Student: The target is a glycoside hydrolase family 95-like protein from an unclassified Caulobacter, possibly just one domain of it: MTEMILQSRNDQIYLLPALPSAWPSGHVTGLRARGAVGVDVSWTRGKLESAVLTAAADGRHHVRYGASAIDLDVKKGQRVRLTARDGVLRRA

The starting design is an 88-residue minibinder: QSFAEDAREIRRAMLEGLEKYSDKDLREMLAYFREILEILQENPNAILLVPFPDGKATVIRAKEPGARELFRRAIRAVERELERRARQ

The predicted pose of the binder on its target:
Amino acid sequence: MTEMILQSRNDQIYLLPALPSAWPSGHVTGLRARGAVGVDVSWTRGKLESAVLTAAADGRHHVRYGASAIDLDVKKGQRVRLTARDGVLRRA
Amino acid sequence: QSFAEDAREIRRAMLEGLEKYSDKDLREMLAYFREILEILQENPNAILLVPFPDGKATVIRAKEPGARELFRRAIRAVERELERRARQ
Repeated sequence: MTEMILQSRNDQIYLLPALPSAWPSGHVTGLRARGAVGVDVSWTRGKLESAVLTAAADGRHHVRYGASAIDLDVKKGQRVRLTARDGVLRRA
Repeated sequence: QSFAEDAREIRRAMLEGLEKYSDKDLREMLAYFREILEILQENPNAILLVPFPDGKATVIRAKEPGARELFRRAIRAVERELERRARQ
């Protein structure tokens, strides 16, 4: 039964892989991710501008952006805004 | 609508107009799709937010049975276009 405990900590939300330089800036709302989490995301010139995670249930989420990662404990109804500076995720 | 139906639309969105990209852009797209495939193969619980050329994005889950094949086909399509250009 050890794999169940360890694997629950490996659930990961990847915000953006590295985008081709020719692709435009964009914004999408209402994406659904694991654990009943909604994600609104915007990017400019291939880089994360902001992400807002909206929790529909209590949960713990490991969020990755490139080499940066952050762990979030969220309550139902909580909204968490993330930004990145020089590739480093931060809560805003 | 099933993931298989969504996957067809996603592939169409990713691959429409490949002939219009420069060789440099195609190689960047190839690297992008290969990075995504690697994440999906190595992280069975991964959830990726994947932007497309039209400014839209979708969520791709590693647990989804067709997710890896989606990106394998995208990689193959870009490779075919680069091969076509090499023969000209």

Where do they meet?

Tutor: The binder's first strand pairs with the target's backbone at Q12 and Y14, its second helix covers the target loop from P17 to W23, and its second strand lies against target V28, L31 and W43. All structures and outcomes here are computed predictions, with nothing measured. Each round mutates the best binder so far, the parent sequence.

Student: The first round is Y21A and A57W. Y21 grazes target W23, and A57 rests against target V28 and W43.

Tutor: It ranks far worse, with no reliable binding pose. Tryptophan may be too bulky for alanine's space.

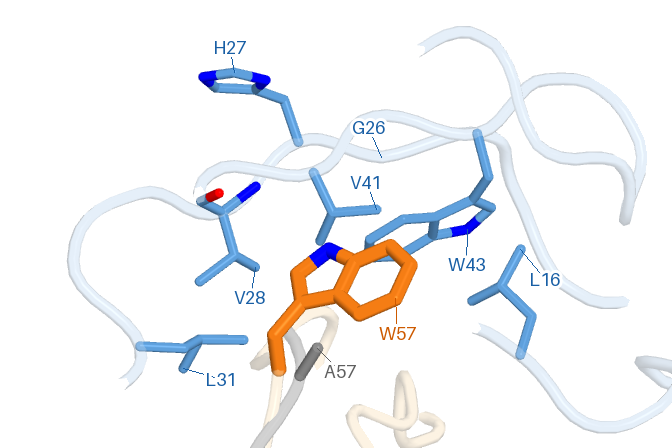
A57W overlaid on the parent's pose near V28 and W43, with the old side chain gray, the new one orange and target residues blue. Here and below, any dashes link polar atoms that lie close in one sampled model; the description keeps to bonds found in a majority of the models.

Student: What about I39D, I47W and L49Y? I39 touches target Y14. I47 and L49 make the strand pairing, with I47 against target A33 and R34, and L49 against L15, L31 and V41.

Tutor: These are expected to reduce affinity sharply, and the placement becomes uncertain. A charge and two large rings plausibly disrupt close nonpolar packing.

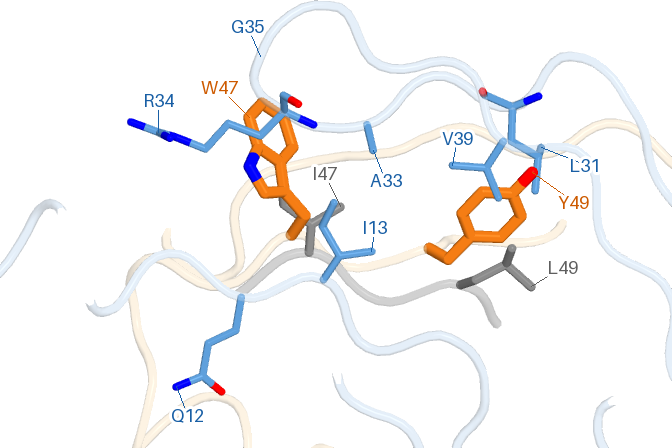
L49Y and I47W overlaid near target L31, A33 and R34.

Student: And I47F, A57I and T58Y? I47 and A57 sit as before, while T58 brushes target L31.

Tutor: No convincing complex emerges, and it ranks far worse. All three add bulk, so crowding is possible.

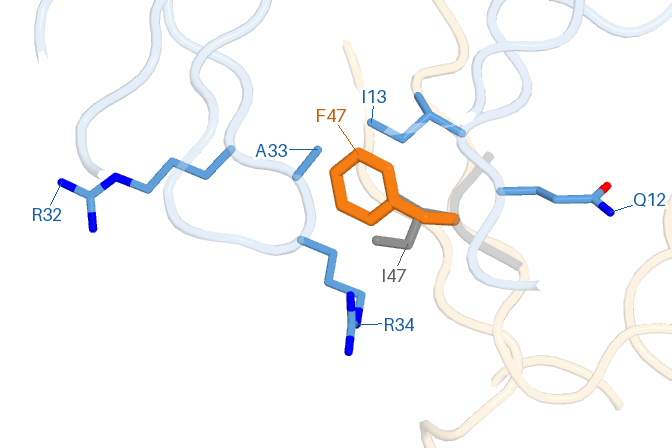
I47F overlaid near target A33 and R34.

Student: Next are E28K and L48Y. E28 touches target P20 and hydrogen-bonds to S21; L48 lies on target Y14.

Tutor: The pair ranks far worse, without a dependable pose. Lysine cannot accept hydrogen bonds as glutamate does, which may contribute.

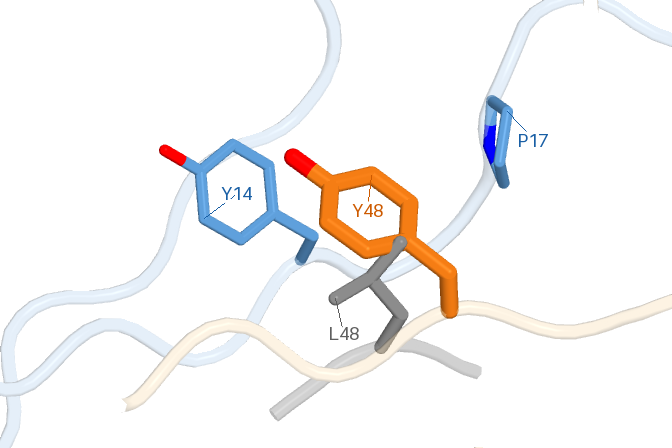
L48Y overlaid near target Y14 and P17.

Student: How about F33Q, E35P and N45S? The original residues touch target W23, P17 and D11, respectively.

Tutor: Predicted affinity drops steeply, and no pose is trustworthy. Proline could distort the helix, while glutamine gives up aromatic packing.

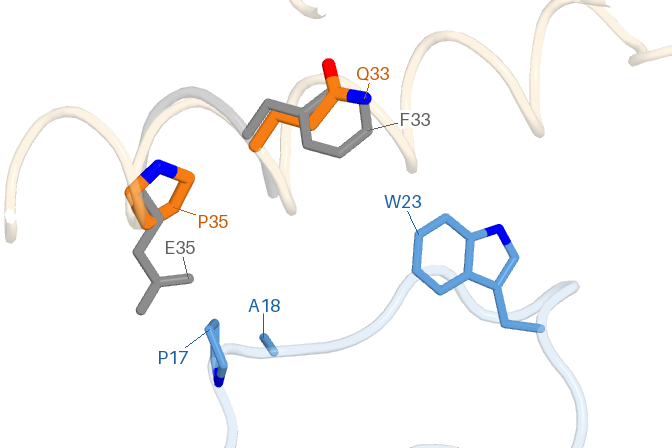
E35P and F33Q overlaid near target P17 and W23.

Student: Take E35Q, I39L and A57N, where the parent meets target P17, Y14 and the V28–W43 pair.

Tutor: This ranks far worse and leaves the docking unresolved. Two mutations are conservative, but polar asparagine may suit its greasy surroundings poorly.

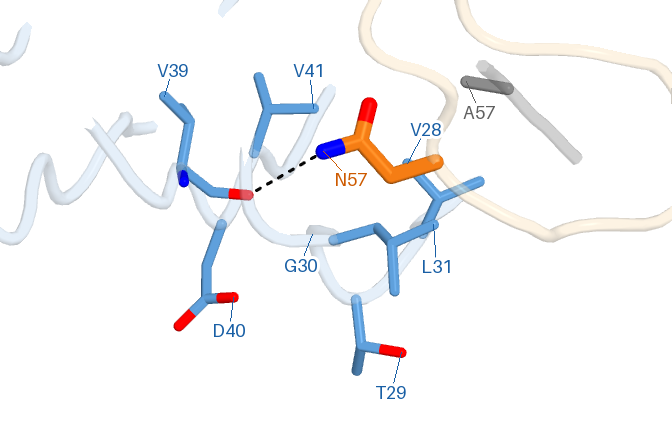
A57N with target V28, L31 and V41.

Student: What of A46P, L49A and R61Y? A46 touches target Y14, L49 reaches target L15, L31 and V41, and R61 hydrogen-bonds to the backbone of target R32.

Tutor: A large loss of affinity is expected, with no settled pose. Proline may bend the pairing strand, and alanine probably leaves a cavity.

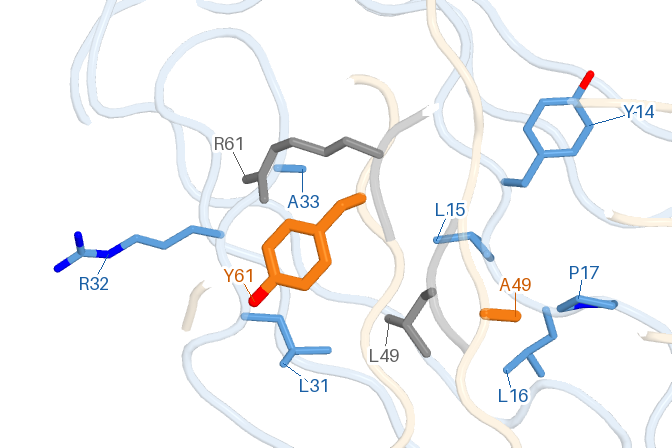
L49A and R61Y overlaid near target L15, L31 and R32.

Student: Now E28V, E35V and K63Q. The glutamates contact target S21 and P17, and K63 sits near the like-charged target R34.

Tutor: It ranks far worse, lacking a credible pose. Any relief from repulsion seems outweighed, perhaps because valine's side chain cannot hydrogen-bond and is a poor helix former.

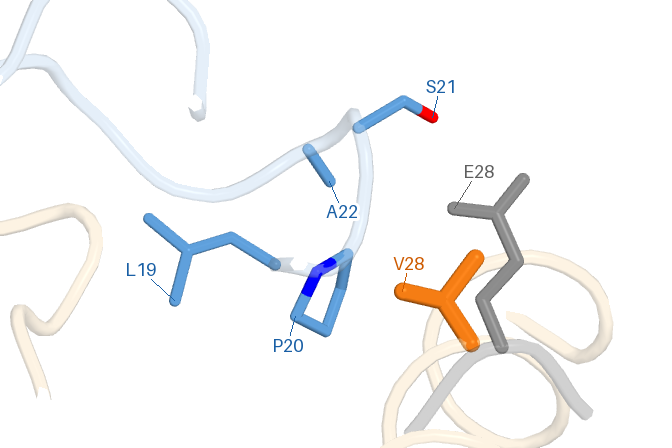
E28V overlaid near target P20 and S21.

Student: And E28D, F33V and I47T, whose original side chains meet target S21, W23 and A33, respectively?

Tutor: The ranking is far worse, and the binder finds no clear position. All three shrink, so they may fall short of their partners.

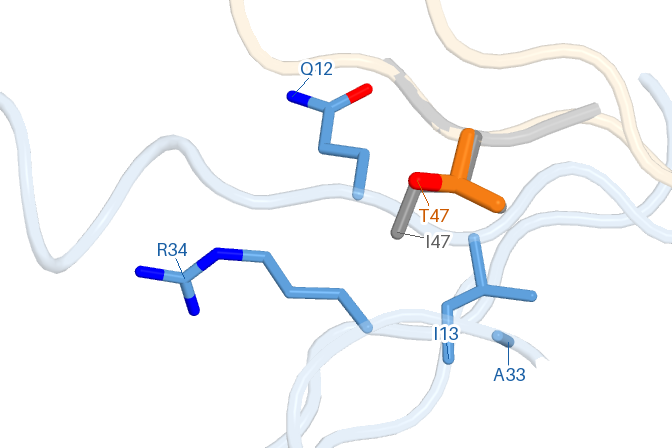
I47T overlaid near target A33 and R34.

Student: Consider D25E and A46R. D25 touches target A22, and A46 touches target Y14.

Tutor: They are expected to reduce affinity greatly, with the pose left in doubt. Arginine may not fit beside the paired strands.

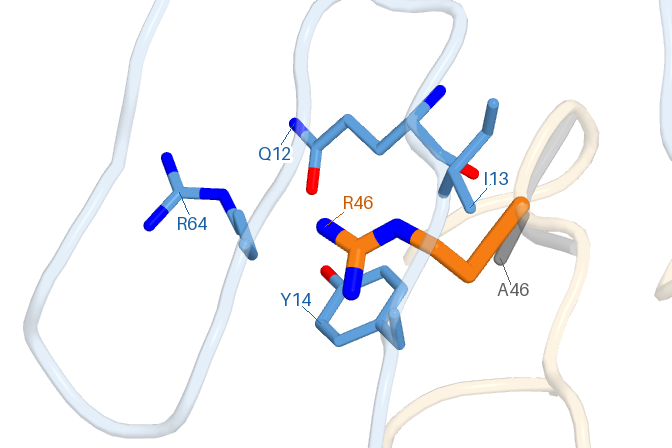
A46R overlaid near target Y14 and R64.

Student: What about L49F and F52W? L49 nestles among target L15, L31 and V41, while F52 skims target W23.

Tutor: This variant ranks far worse and has no reliable pose. Both stay hydrophobic, so size or shape is the likelier problem.

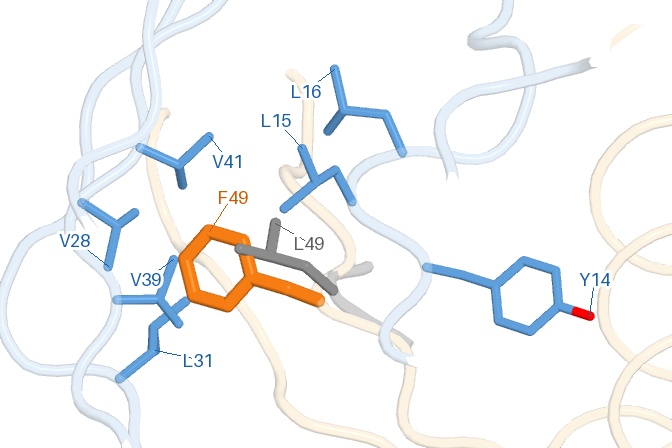
L49F overlaid near target L15, L31 and V41.

Student: Then Y32F, A57I and R61A? Y32 spans target P17 through P20 plus W23, A57 meets target V28 and W43, and R61 bonds to target R32's backbone.

Tutor: It ranks worse, though a pose survives. F32 loses target P17 and A18, and A61 has no steady contact, which may explain the decline. I57 adds target V41, so some extra bulk can fit there, although binder L49 loses that same contact.

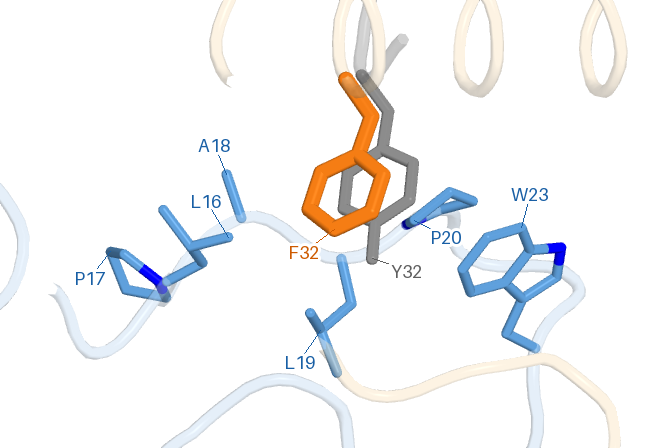
Y32F with target P17, A18 and W23.

Student: How about L49I and P51I? L49 contacts target L15, L31 and V41; P51 contacts target L16, L19 and W43.

Tutor: This ranks better and becomes the parent sequence. I49 keeps the strand pairing and trades target V41 for V39. I51 adds packing and a backbone hydrogen bond to target W23. Isoleucine's branched shape favors strands, which may help, but neither mutation can be credited alone.

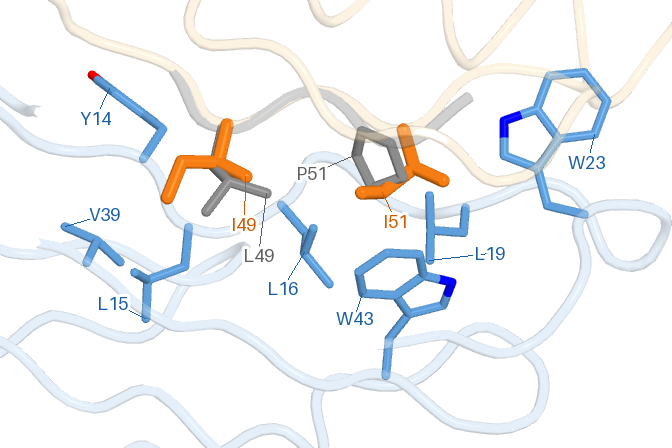
L49I and P51I with target L15, W23 and V39.

Student: From there, E28H, M29L and A57L? E28 bonds to target S21, M29 lies on target P20 and W23, and A57 touches target V28.

Tutor: Expected affinity falls a long way, and the pose is unclear. Histidine may not reproduce the bonds to S21, and leucine may crowd position 57.

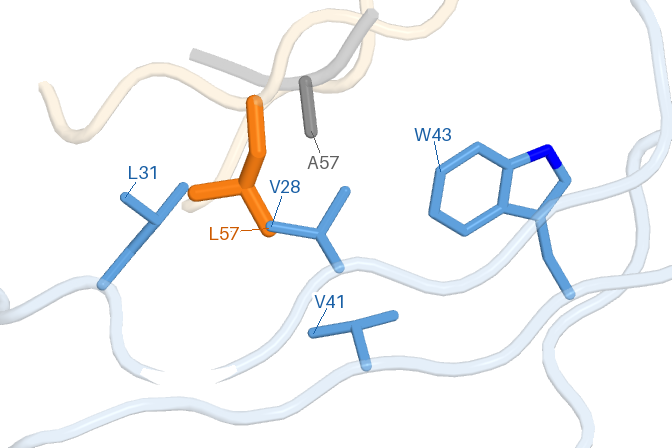
A57L with target V28 and W43.

Student: Next come I39M, A46S and I49Y. I39 and A46 touch target Y14, and I49 touches target L15, L31 and V39.

Tutor: They rank far worse, with no convincing placement. Every variant with an aromatic ring at 49 has fared this way, suggesting limited room.

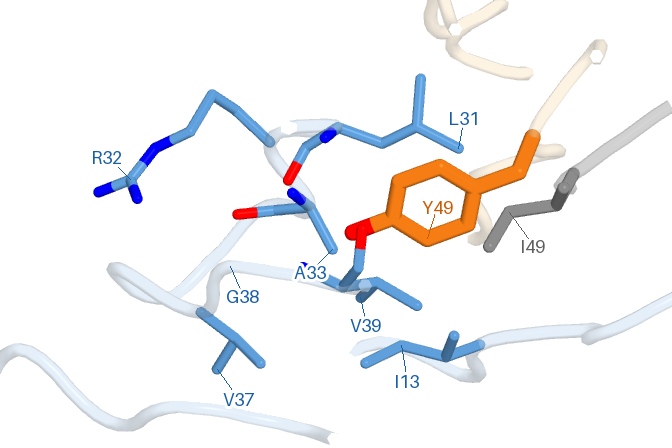
I49Y overlaid near target L31 and V39.

Student: And M14Y with F52R? M14 has no steady target contact, and F52 only grazes target W23.

Tutor: The pair is expected to reduce affinity. The binder's new Y14 reaches target W23 and R52 still grazes it, but I51 loses its packing and hydrogen bond there. The new contact may displace more useful ones.

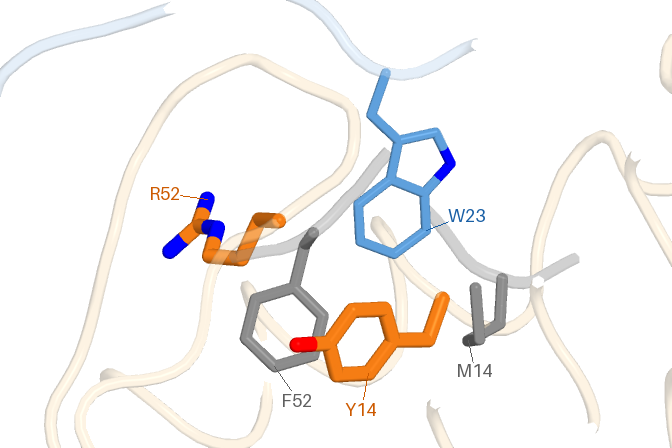
M14Y and F52R with target W23.

Student: What about I49L, F52L and V59A? I49 meets target L15, L31 and V39, F52 skims target W23, and V59 rests on target L31.

Tutor: It ranks far worse, despite keeping a pose. Positions 49 and 52 retain their contacts, but A59 leaves target L31 and merely brushes R32. Binder I51 and R61 also lose hydrogen bonds, so the second strand and its neighbor may sit less snugly.

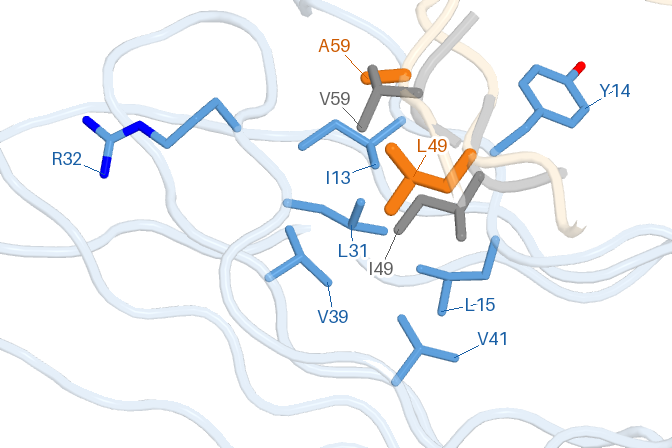
I49L and V59A with target L15 and L31.

Student: Now D23T, I36V and I51P. D23 has no steady target contact, I36 touches target P17, and I51 meets target L16, L19, W23 and W43.

Tutor: These are expected to enhance affinity greatly, giving a new parent sequence. T23 stays off the target, V36 only brushes P17, and P51 keeps all four packing partners without the backbone hydrogen bond. Binder Y21 gains a hydrogen bond to target W23, E35 reaches A18 and I49 reaches V41, while E28 and Y32 lose some packing. The binder may settle differently, but the contacts don't clearly explain so large a gain.

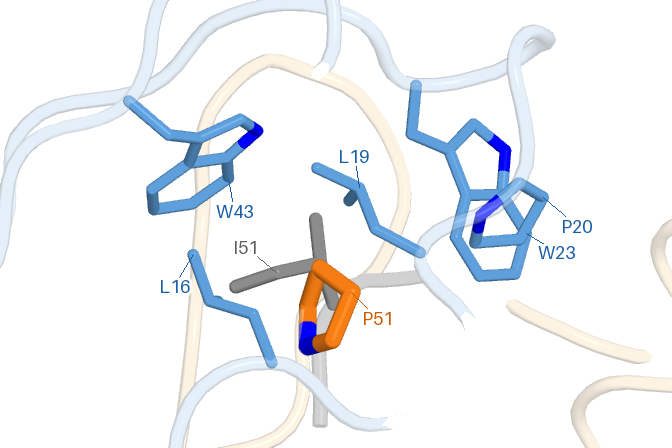
I51P with target L16, L19, W23 and W43.

Student: And N43D with P51L? N43 hydrogen-bonds to target Y14, and P51 has those four partners.

Tutor: This ranks far worse. D43 keeps the bond and adds packing on Y14, but L51 loses target L16, and binder Y21 loses target A22 and W23. Binder Y32 and E35 regain loop contacts, so leucine may shift the fit, though the new charge could also matter.

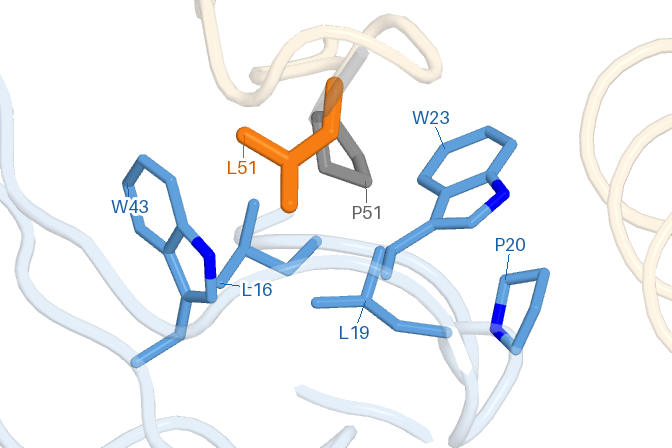
P51L with target L16, L19 and W23.

Student: Which design comes out best?

Tutor: The one carrying D23T, I36V and L49I, with proline restored at 51. It ranks far better than the start and has a confidently predicted interface: QSFAEDAREIRRAMLEGLEKYSTKDLREMLAYFREVLEILQENPNAILIVPFPDGKATVIRAKEPGARELFRRAIRAVERELERRARQ

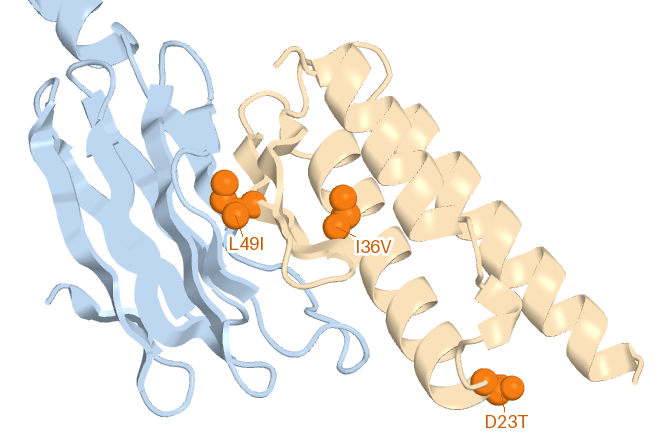
The final complex, with the target pale blue, the binder pale orange and side chains that differ from the start as orange spheres.

Student: So what does this target want from a binder?

Tutor: The predictions favor a strand paired with target Q12, Y14 and L16, carrying medium aliphatic side chains: I47 against target A33, and I49 against L15, V39 and V41. Binder P51 sits among target L16, L19, W23 and W43, where isoleucine also appears workable. On the second strand, they favor small A57, V59 covering target L31, and R61 bonding to the target's backbone. The helix supplies M29, Y32 and F33 around target W23, and E28 to hydrogen-bond with S21, while loop residues Y21 and N43 bond to target W23 and Y14.

They argue against aromatic rings at 47 and 49, larger residues at 57, trimming 49 or 59 to alanine, replacing E28, and proline at 35 or 46. Since every round combines mutations, each single-position preference remains an inference.